Researcher: The target is a cold shock domain-containing protein from Micrococcales.
Target sequence: MPSGKVRFYNEDKGFGFIHGDDGQEVFLHASVLPQGAEVRQGTRLEYGVAEGKRGPQALSVRVIETPRAVKRDRKSADEMAVIVEDLVGLLDGLGERLKQGHFPERAQSRQVATMLRRVADDFDV
Starting binder, a 65-residue minibinder: RKLTPEERREVDRLFRQAIREYREINGDDDEDELFGIAFRFYAAARKILGDDEVVAQMNRFLRVI

Predicted complex (target, then binder):
Amino acid sequence: MPSGKVRFYNEDKGFGFIHGDDGQEVFLHASVLPQGAEVRQGTRLEYGVAEGKRGPQALSVRVIETPRAVKRDRKSADEMAVIVEDLVGLLDGLGERLKQGHFPERAQSRQVATMLRRVADDFDV
Amino acid sequence: RKLTPEERREVDRLFRQAIREYREINGDDDEDELFGIAFRFYAAARKILGDDEVVAQMNRFLRVI
């Protein structure tokens, strides 16, 4: 059976892409994953390939190897405290504007979303 | 590694193209069209970007839409 590495996987949208050892790019849908499987960038999978509406797609997926969470040093408590203080200030300002009926502009909303995702990643180490 | 200015411009072009394709979808919630757009964007971008960078661009795309 073909095998390859997950290049990209987005849990919110429920899909990703596998770069096969044979060079083939294969679509991965959450519905074909084993129950309880944790899939992320670098996970090795063994799978069947079928032609779907979107091109080759994975079937009968089995996880071979998930990259060990390489010990990325968690940010220190001091570093995280600074980040959290900045986040609290940002959210306070946003909260006051929202109470006044003022939604952030699209660009500011993007910046907020980016910062929130980054902070989440910093905690989810 | 840092992208050259040329590489950066091409990645930005691919990103804008993916956004345009998404905006042109007829119908509200056609996941098949989105997945096709995402796959094409991914396939083109990975020829330029390393693994972490292509993932960042895919997440950027999904945030914007």

Modeller: The structures and effects discussed here all come from a structural model; they are likely, but no experiment has verified them.

Researcher: Take R63W first. R63 sits near the end of the binder's helix 3, where it only just reaches the target's T114. Is R63W harmful or helpful to the complex with the target?

Modeller: Neither, by the predictions; it looks roughly neutral. W63 now lies against the target's M115, but the arginine was contributing little. The likely reading is that one extra contact at the margin isn't enough to matter. The working design stays as it was.

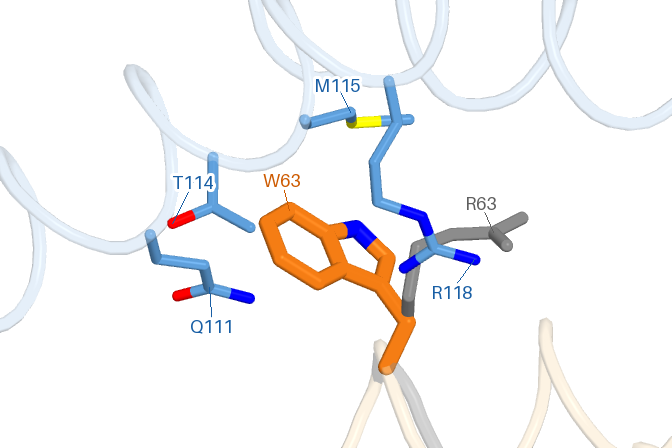
R63W, with the old arginine in gray, the new tryptophan in orange and the target's Q111, T114, M115 and R118 in blue. Dashes in these pictures mark polar contacts in a single prediction; the text counts only contacts that most of the models share.

Researcher: Next is R46Y, in helix 2. R46 forms a salt bridge with the target's E25 and rests against it, though it also sits near the target's R7, a like charge. Does R46Y strengthen the binding of the binder to the target?

Modeller: No, the predicted binding gets much weaker. The model can't place Y46 reliably, so there are no new contacts to interpret. What is certain is that tyrosine has no positive charge to pair with E25, and that loss probably contributes. The swap is dropped.

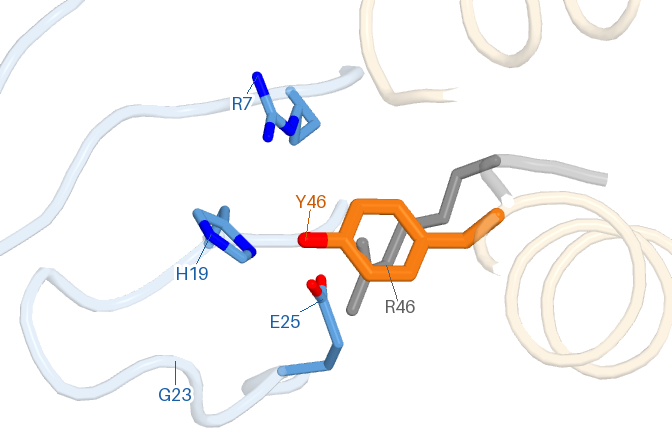
R46Y laid onto the earlier design's pose, with the target's R7, H19, G23 and E25.

Researcher: Now a double mutant, D32E/A45L, both in helix 2. D32 makes salt bridges with the target's K53 and R54, while A45 has no lasting contact with the target. Should D32E/A45L go into the affinity-maturation round?

Modeller: Optional; predicted binding seems unaffected. E32 keeps the salt bridge with R54 but not the one with K53, and L45 is as idle as the alanine was. Elsewhere, the binder's F39 gains F27, R54 and G55 on the target but gives up E25, D51 moves off R7, and L62 moves off K13. Those gains and losses may simply cancel. The working design doesn't change.

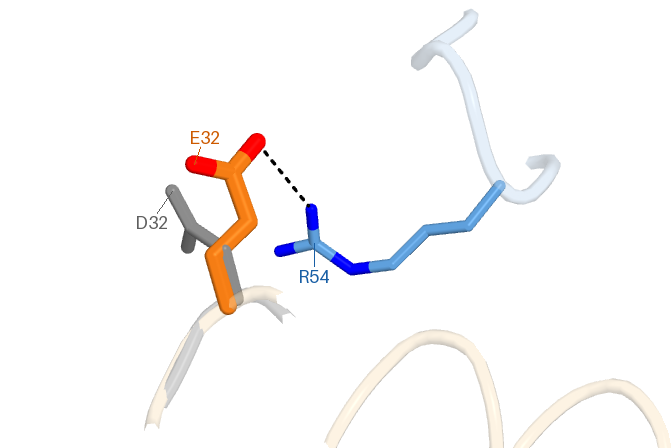
D32E, with the old binder laid onto the new pose and the target's R54 shown.

Researcher: Suppose L62W were introduced into the binder. L62, in helix 3, nestles among the target's F8, N10, K13 and F15. What would happen to its binding?

Modeller: It would probably weaken, according to the predictions. The position of W62 is too uncertain for its contacts to be read. Tryptophan is much larger than leucine, so a poor fit in a spot that leucine already fills is a reasonable guess. The leucine stays.

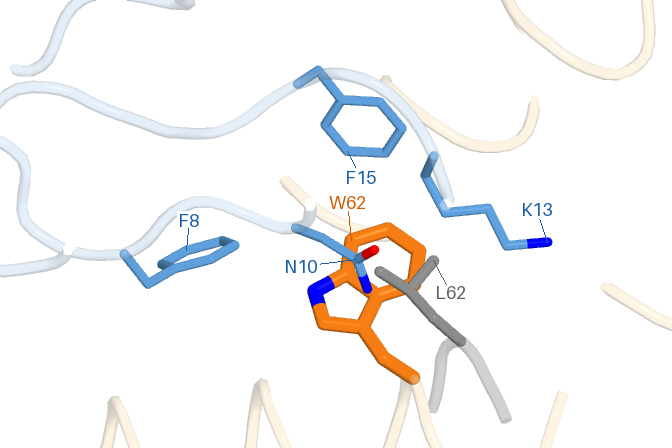
L62W beside the target's F8, N10, K13 and F15.

Researcher: Then A38P/D52G. A38 is in helix 2, against the target's F15; D52 is in helix 3 and hydrogen-bonds to the target's Q41. Is A38P/D52G likely to make the binder stickier toward the target?

Modeller: No, likely far less sticky in the model's view. Neither new residue is placed with any certainty. Proline inside a helix usually disrupts it, which may well be the larger problem, but glycine also removes the side chain that reached Q41. With both swaps made together, the blame can't be divided. Neither is kept.

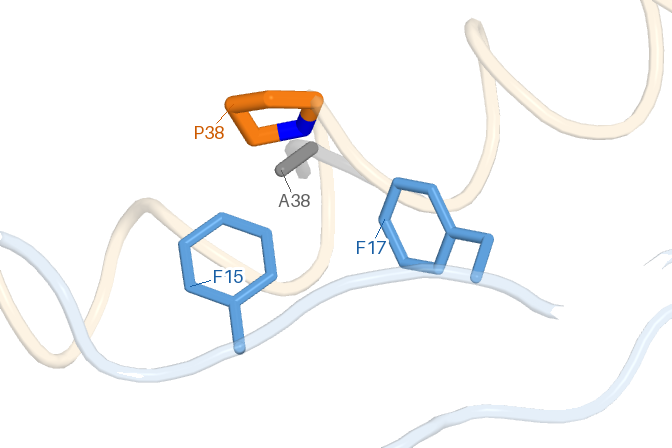
A38P laid onto the earlier design's pose, with the target's F15 and F17.

Researcher: Another pair in helix 2 is F35Y/A38E. F35 lies against the target's F15, F27, H29 and R54, and A38 again meets F15. Is F35Y/A38E harmful or helpful to the complex with the target?

Modeller: Harmful, and severely so, the model predicts. Both new side chains are poorly resolved. Placing a charged glutamate where a small alanine faced an aromatic ring is a plausible cause, yet F35Y can't be cleared, because neither swap is tried alone. The working design keeps F35 and A38.

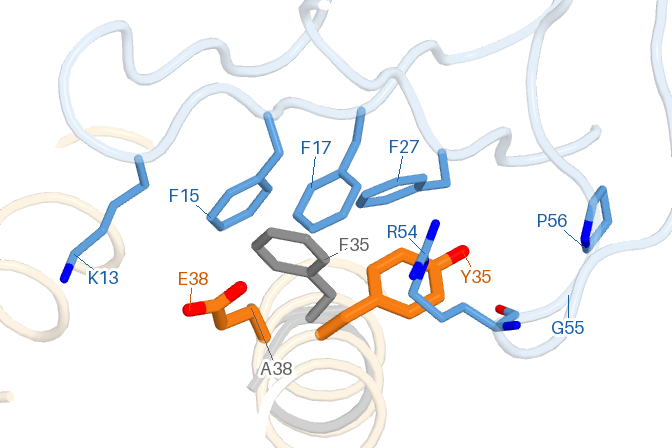
F35Y/A38E laid onto the earlier design's pose, with the target's K13, F15, F17, F27, R54, G55 and P56.

Researcher: Back to R46, with its salt bridge to the target's E25 and its awkward neighbor R7. Does R46M strengthen the binding of the binder to the target?

Modeller: No, the predicted binding gets weaker. M46 comes near R7 and E25 without settling on either. Y42 picks up a hydrogen bond to the target's R7, and the binder's R63 gains a salt bridge with D122 while sitting near the like-charged K75. Those additions don't seem to make up for the lost charge pairing with E25. R46 remains.

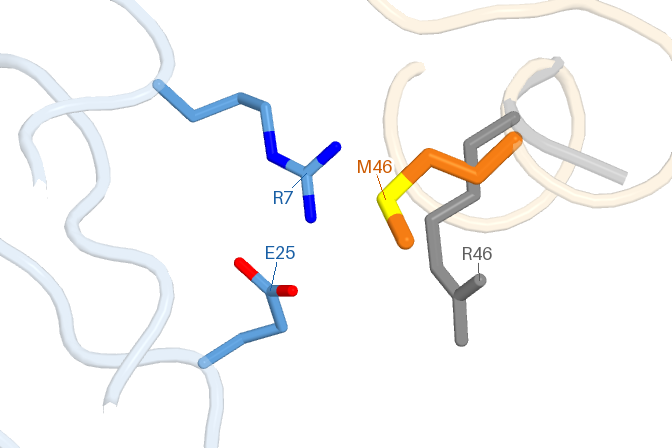
R46M, with the old binder laid onto the new pose and the target's R7 and E25 shown.

Researcher: F39, in the middle of helix 2, rests on the target's F17 and E25. Should F39K go into the affinity-maturation round?

Modeller: No; it seems to undermine the predicted binding. K39 still touches F17 but loses E25. Nearby, Y42 lets go of F17 and trades its hydrogen bond with E25 for one with R7, and R46 loses its salt bridge with E25. L34 does gain contact with the target's F15. A flexible, charged lysine is probably a poor substitute for a phenylalanine against an aromatic surface. F39 stays.

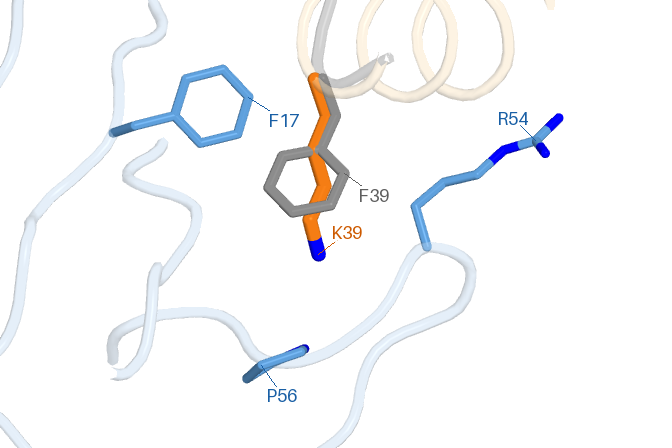
F39K, with the old binder laid onto the new pose and the target's F17, R54 and P56 shown.

Researcher: Suppose F35G were introduced into the binder, removing the whole side chain that covers the target's F15, F27, H29 and R54. What would happen to its binding?

Modeller: It would likely improve, the predictions say. G35 itself only skims F15, F27 and R54. In exchange, the binder's L34 now rests on K13 and F15, and F39 reaches V26. Perhaps losing the bulky ring lets these neighbors sit closer, though the contacts alone don't settle it, and glycine usually makes a helix less stable. The working design now carries F35G.

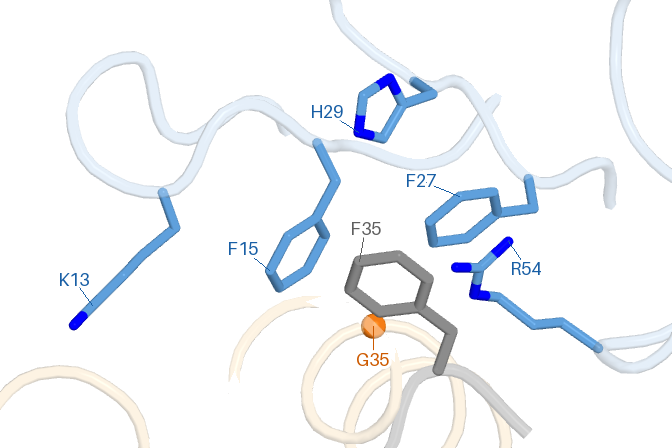
F35G beside the target's K13, F15, F27, H29 and R54.

Researcher: On that design, take R46Y/L62V. R46 still pairs with the target's E25 near R7, and L62 still sits among F8, N10, K13 and F15. Is R46Y/L62V likely to make the binder stickier toward the target?

Modeller: No, likely far less sticky, as modelled. V62 keeps all four of the leucine's contacts, while Y46 only grazes R7, H19 and E25, and the binder's V55 comes away from F8. The missing salt bridge at position 46 is the likelier problem, since R46Y is also predicted to hurt badly on its own. L62V has no trial of its own, so its share is unknown. Both swaps are dropped.

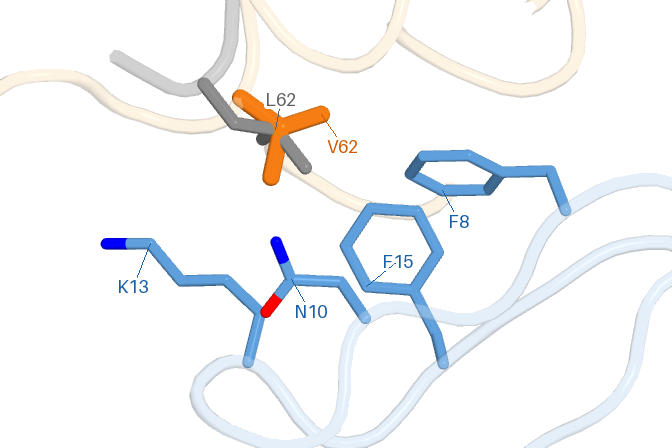
L62V beside the target's F8, N10, K13 and F15.

Researcher: Next, G35T/Y42T, both in helix 2. G35 just skims the target's F15, F27 and R54, whereas Y42 lies against R7, F17 and E25 and hydrogen-bonds to E25. Is G35T/Y42T harmful or helpful to the complex with the target?

Modeller: Harmful, by a wide margin in the predictions. Neither threonine has a dependable position. Threonine is much smaller than tyrosine and has no ring, so it probably can't cover the same surface at position 42. Whether G35T adds to the damage can't be told from this pair. The working design keeps G35 and Y42.

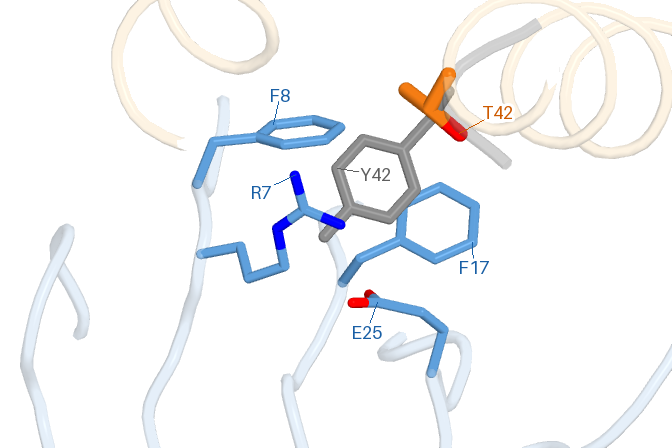
Y42T beside the target's R7, F8, F17 and E25.

Researcher: F39M/M58W changes both helices. F39 now touches the target's F17, E25, V26 and F27; M58, in helix 3, touches F8 and F17. Does F39M/M58W strengthen the binding of the binder to the target?

Modeller: No, the predicted binding gets much weaker. The model is unsure where either new side chain goes, so the contacts don't explain the drop. Losing the aromatic ring at 39 and fitting a bulkier one at 58 are both plausible causes, and nothing here separates them. Neither swap is kept.

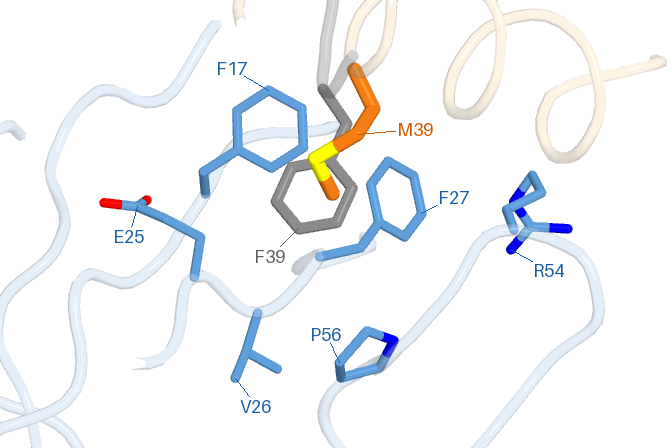
F39M beside the target's F17, E25, V26, F27, R54 and P56.

Researcher: D32E returns, this time with V54I. In the current design, D32 holds the target's R54 through a backbone hydrogen bond, and V54, in helix 3, has no lasting contact with the target. Should D32E/V54I go into the affinity-maturation round?

Modeller: Yes; it seems to boost the predicted binding. E32 just reaches K53 and R54, and I54 now rests against R7, although V55 loses F8. Isoleucine's slightly larger side chain may account for the new contact with R7. Still, the swaps come as a pair, so neither can claim the gain. Both join F35G in the working design.

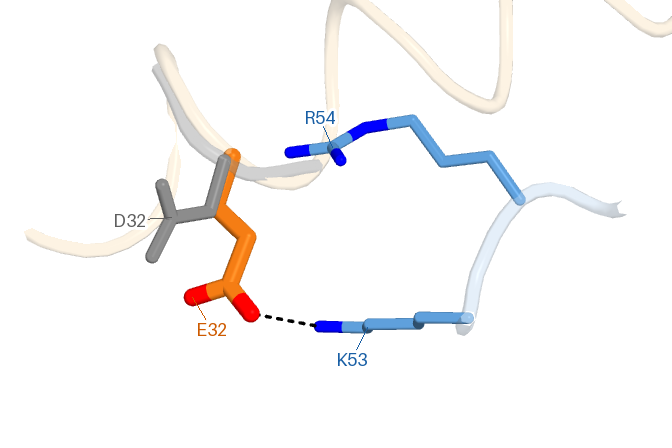
D32E beside the target's K53 and R54.

Researcher: Suppose Y42R were introduced into the binder, replacing the tyrosine that touches the target's R7, F17 and E25 and hydrogen-bonds to E25. What would happen to its binding?

Modeller: It would probably weaken a great deal, on the model's evidence. R42 has no trustworthy placement. Arginine could in principle pair with E25, but it would also bring a positive charge toward R7 and lose the aromatic ring, which may be why it fails. Y42 stays.

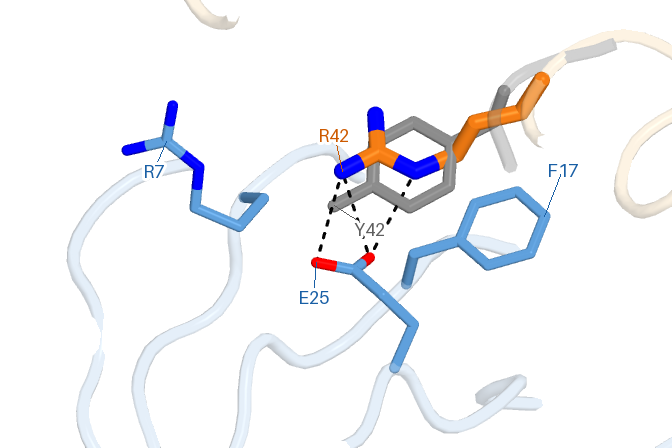
Y42R beside the target's R7, F17 and E25.

Researcher: Y42L/R46Y alters two residues that meet the target's E25: Y42 through contact and a hydrogen bond, R46 through a salt bridge. Is Y42L/R46Y likely to make the binder stickier toward the target?

Modeller: No, likely much less sticky, the predictions suggest. Neither replacement is positioned clearly. Leucine can't hydrogen-bond through its side chain and tyrosine can't supply R46's charge, so both polar links to E25 are probably weakened. How much each swap costs here is unclear. The working design is unchanged.

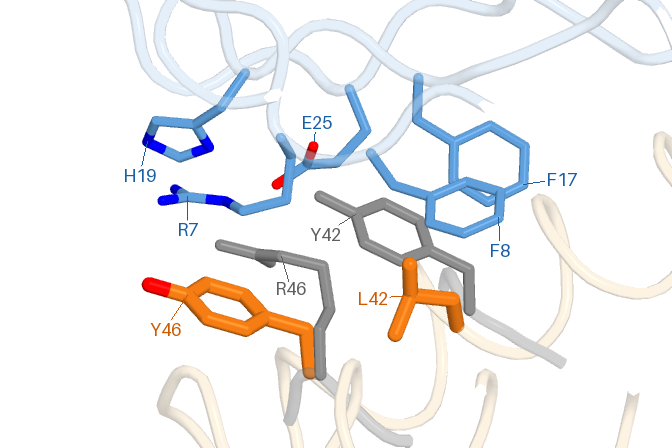
Y42L/R46Y laid onto the earlier design's pose, with the target's R7, F8, F17, H19 and E25.

Researcher: What about A43K/R46V, again in helix 2? A43 has no lasting contact with the target, and R46 holds the salt bridge with E25. Is A43K/R46V harmful or helpful to the complex with the target?

Modeller: Helpful, according to the predictions. K43 and V46 both rest against E25, and the binder's E31 gains a salt bridge with the target's K13. K43 may bring back some of the positive charge that R46V removes from beside E25, while valine takes a like charge away from R7. The pair isn't split, so R46V alone remains untested. Both swaps join the working design.

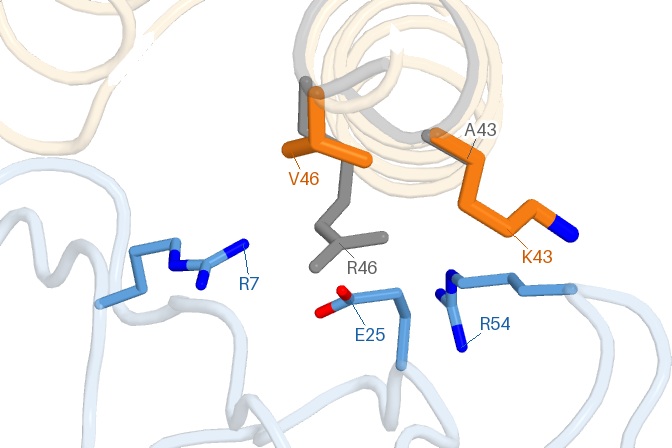
A43K/R46V, with the old binder laid onto the new pose and the target's R7, E25 and R54 shown.

Researcher: G36, in helix 2, only brushes the target's R54. Does G36A strengthen the binding of the binder to the target?

Modeller: No, the predicted binding stays about the same. A36 does settle against R54, and D52 gains contact with the target's S76. Against that, E31 loses its salt bridge with K13, and K43 and V46 both move off E25. The small gain and the losses seem to offset each other. G36 stays.

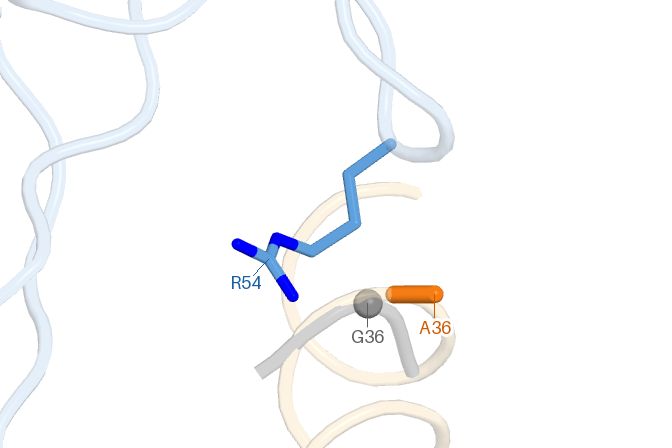
G36A beside the target's R54.

Researcher: So which design comes out on top, and how does it compare with the start?

Modeller: The best is the working design with F35G, D32E/V54I and A43K/R46V, predicted to be far better than the starting binder.
Final sequence: RKLTPEERREVDRLFRQAIREYREINGDDDEEELGGIAFRFYKAAVKILGDDEIVAQMNRFLRVI

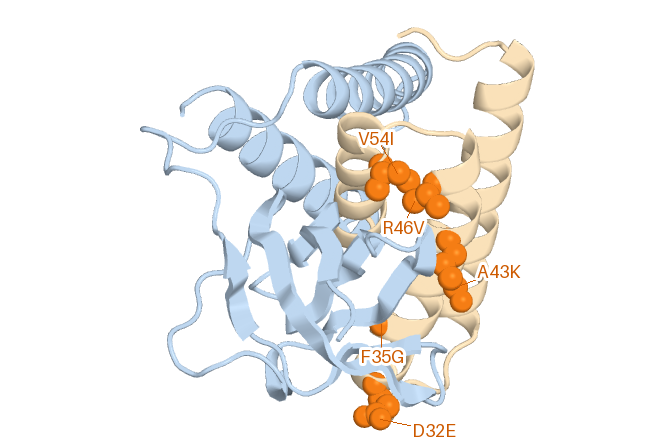
The whole final complex, with the target in pale blue, the binder in pale orange and the side chains that differ from the start as orange spheres.

Researcher: What does this target want from a binder?

Modeller: The predictions favor an aromatic center in helix 2. F39 covers the target's F17, E25, V26, F27 and R54, and lysine there is predicted to weaken binding. Y42 covers R7 and F17 and hydrogen-bonds to E25; arginine alone is predicted to be very costly, and threonine and leucine fare no better in pairs.

Around that center, fit matters. L62 suits the pocket of F8, N10, K13 and F15 better than tryptophan does. A38 is best left small, though proline and glutamate there are only seen alongside other swaps. M58 touches F8 and F17, and its one replacement, tryptophan, is also part of a pair. At position 35, glycine is favored over phenylalanine, so more bulk isn't always better.

Charge should complement the target. Acidic residues suit its basic spots: E31 faces K13, E32 faces K53 and R54, and D51 faces R7. Near E25, the predictions favor keeping a positive charge, either R46 itself or K43 beside V46. Tyrosine at 46 is best avoided, and methionine is weaker than arginine there. R63 and G36 tolerate the swaps tried, so they offer little leverage.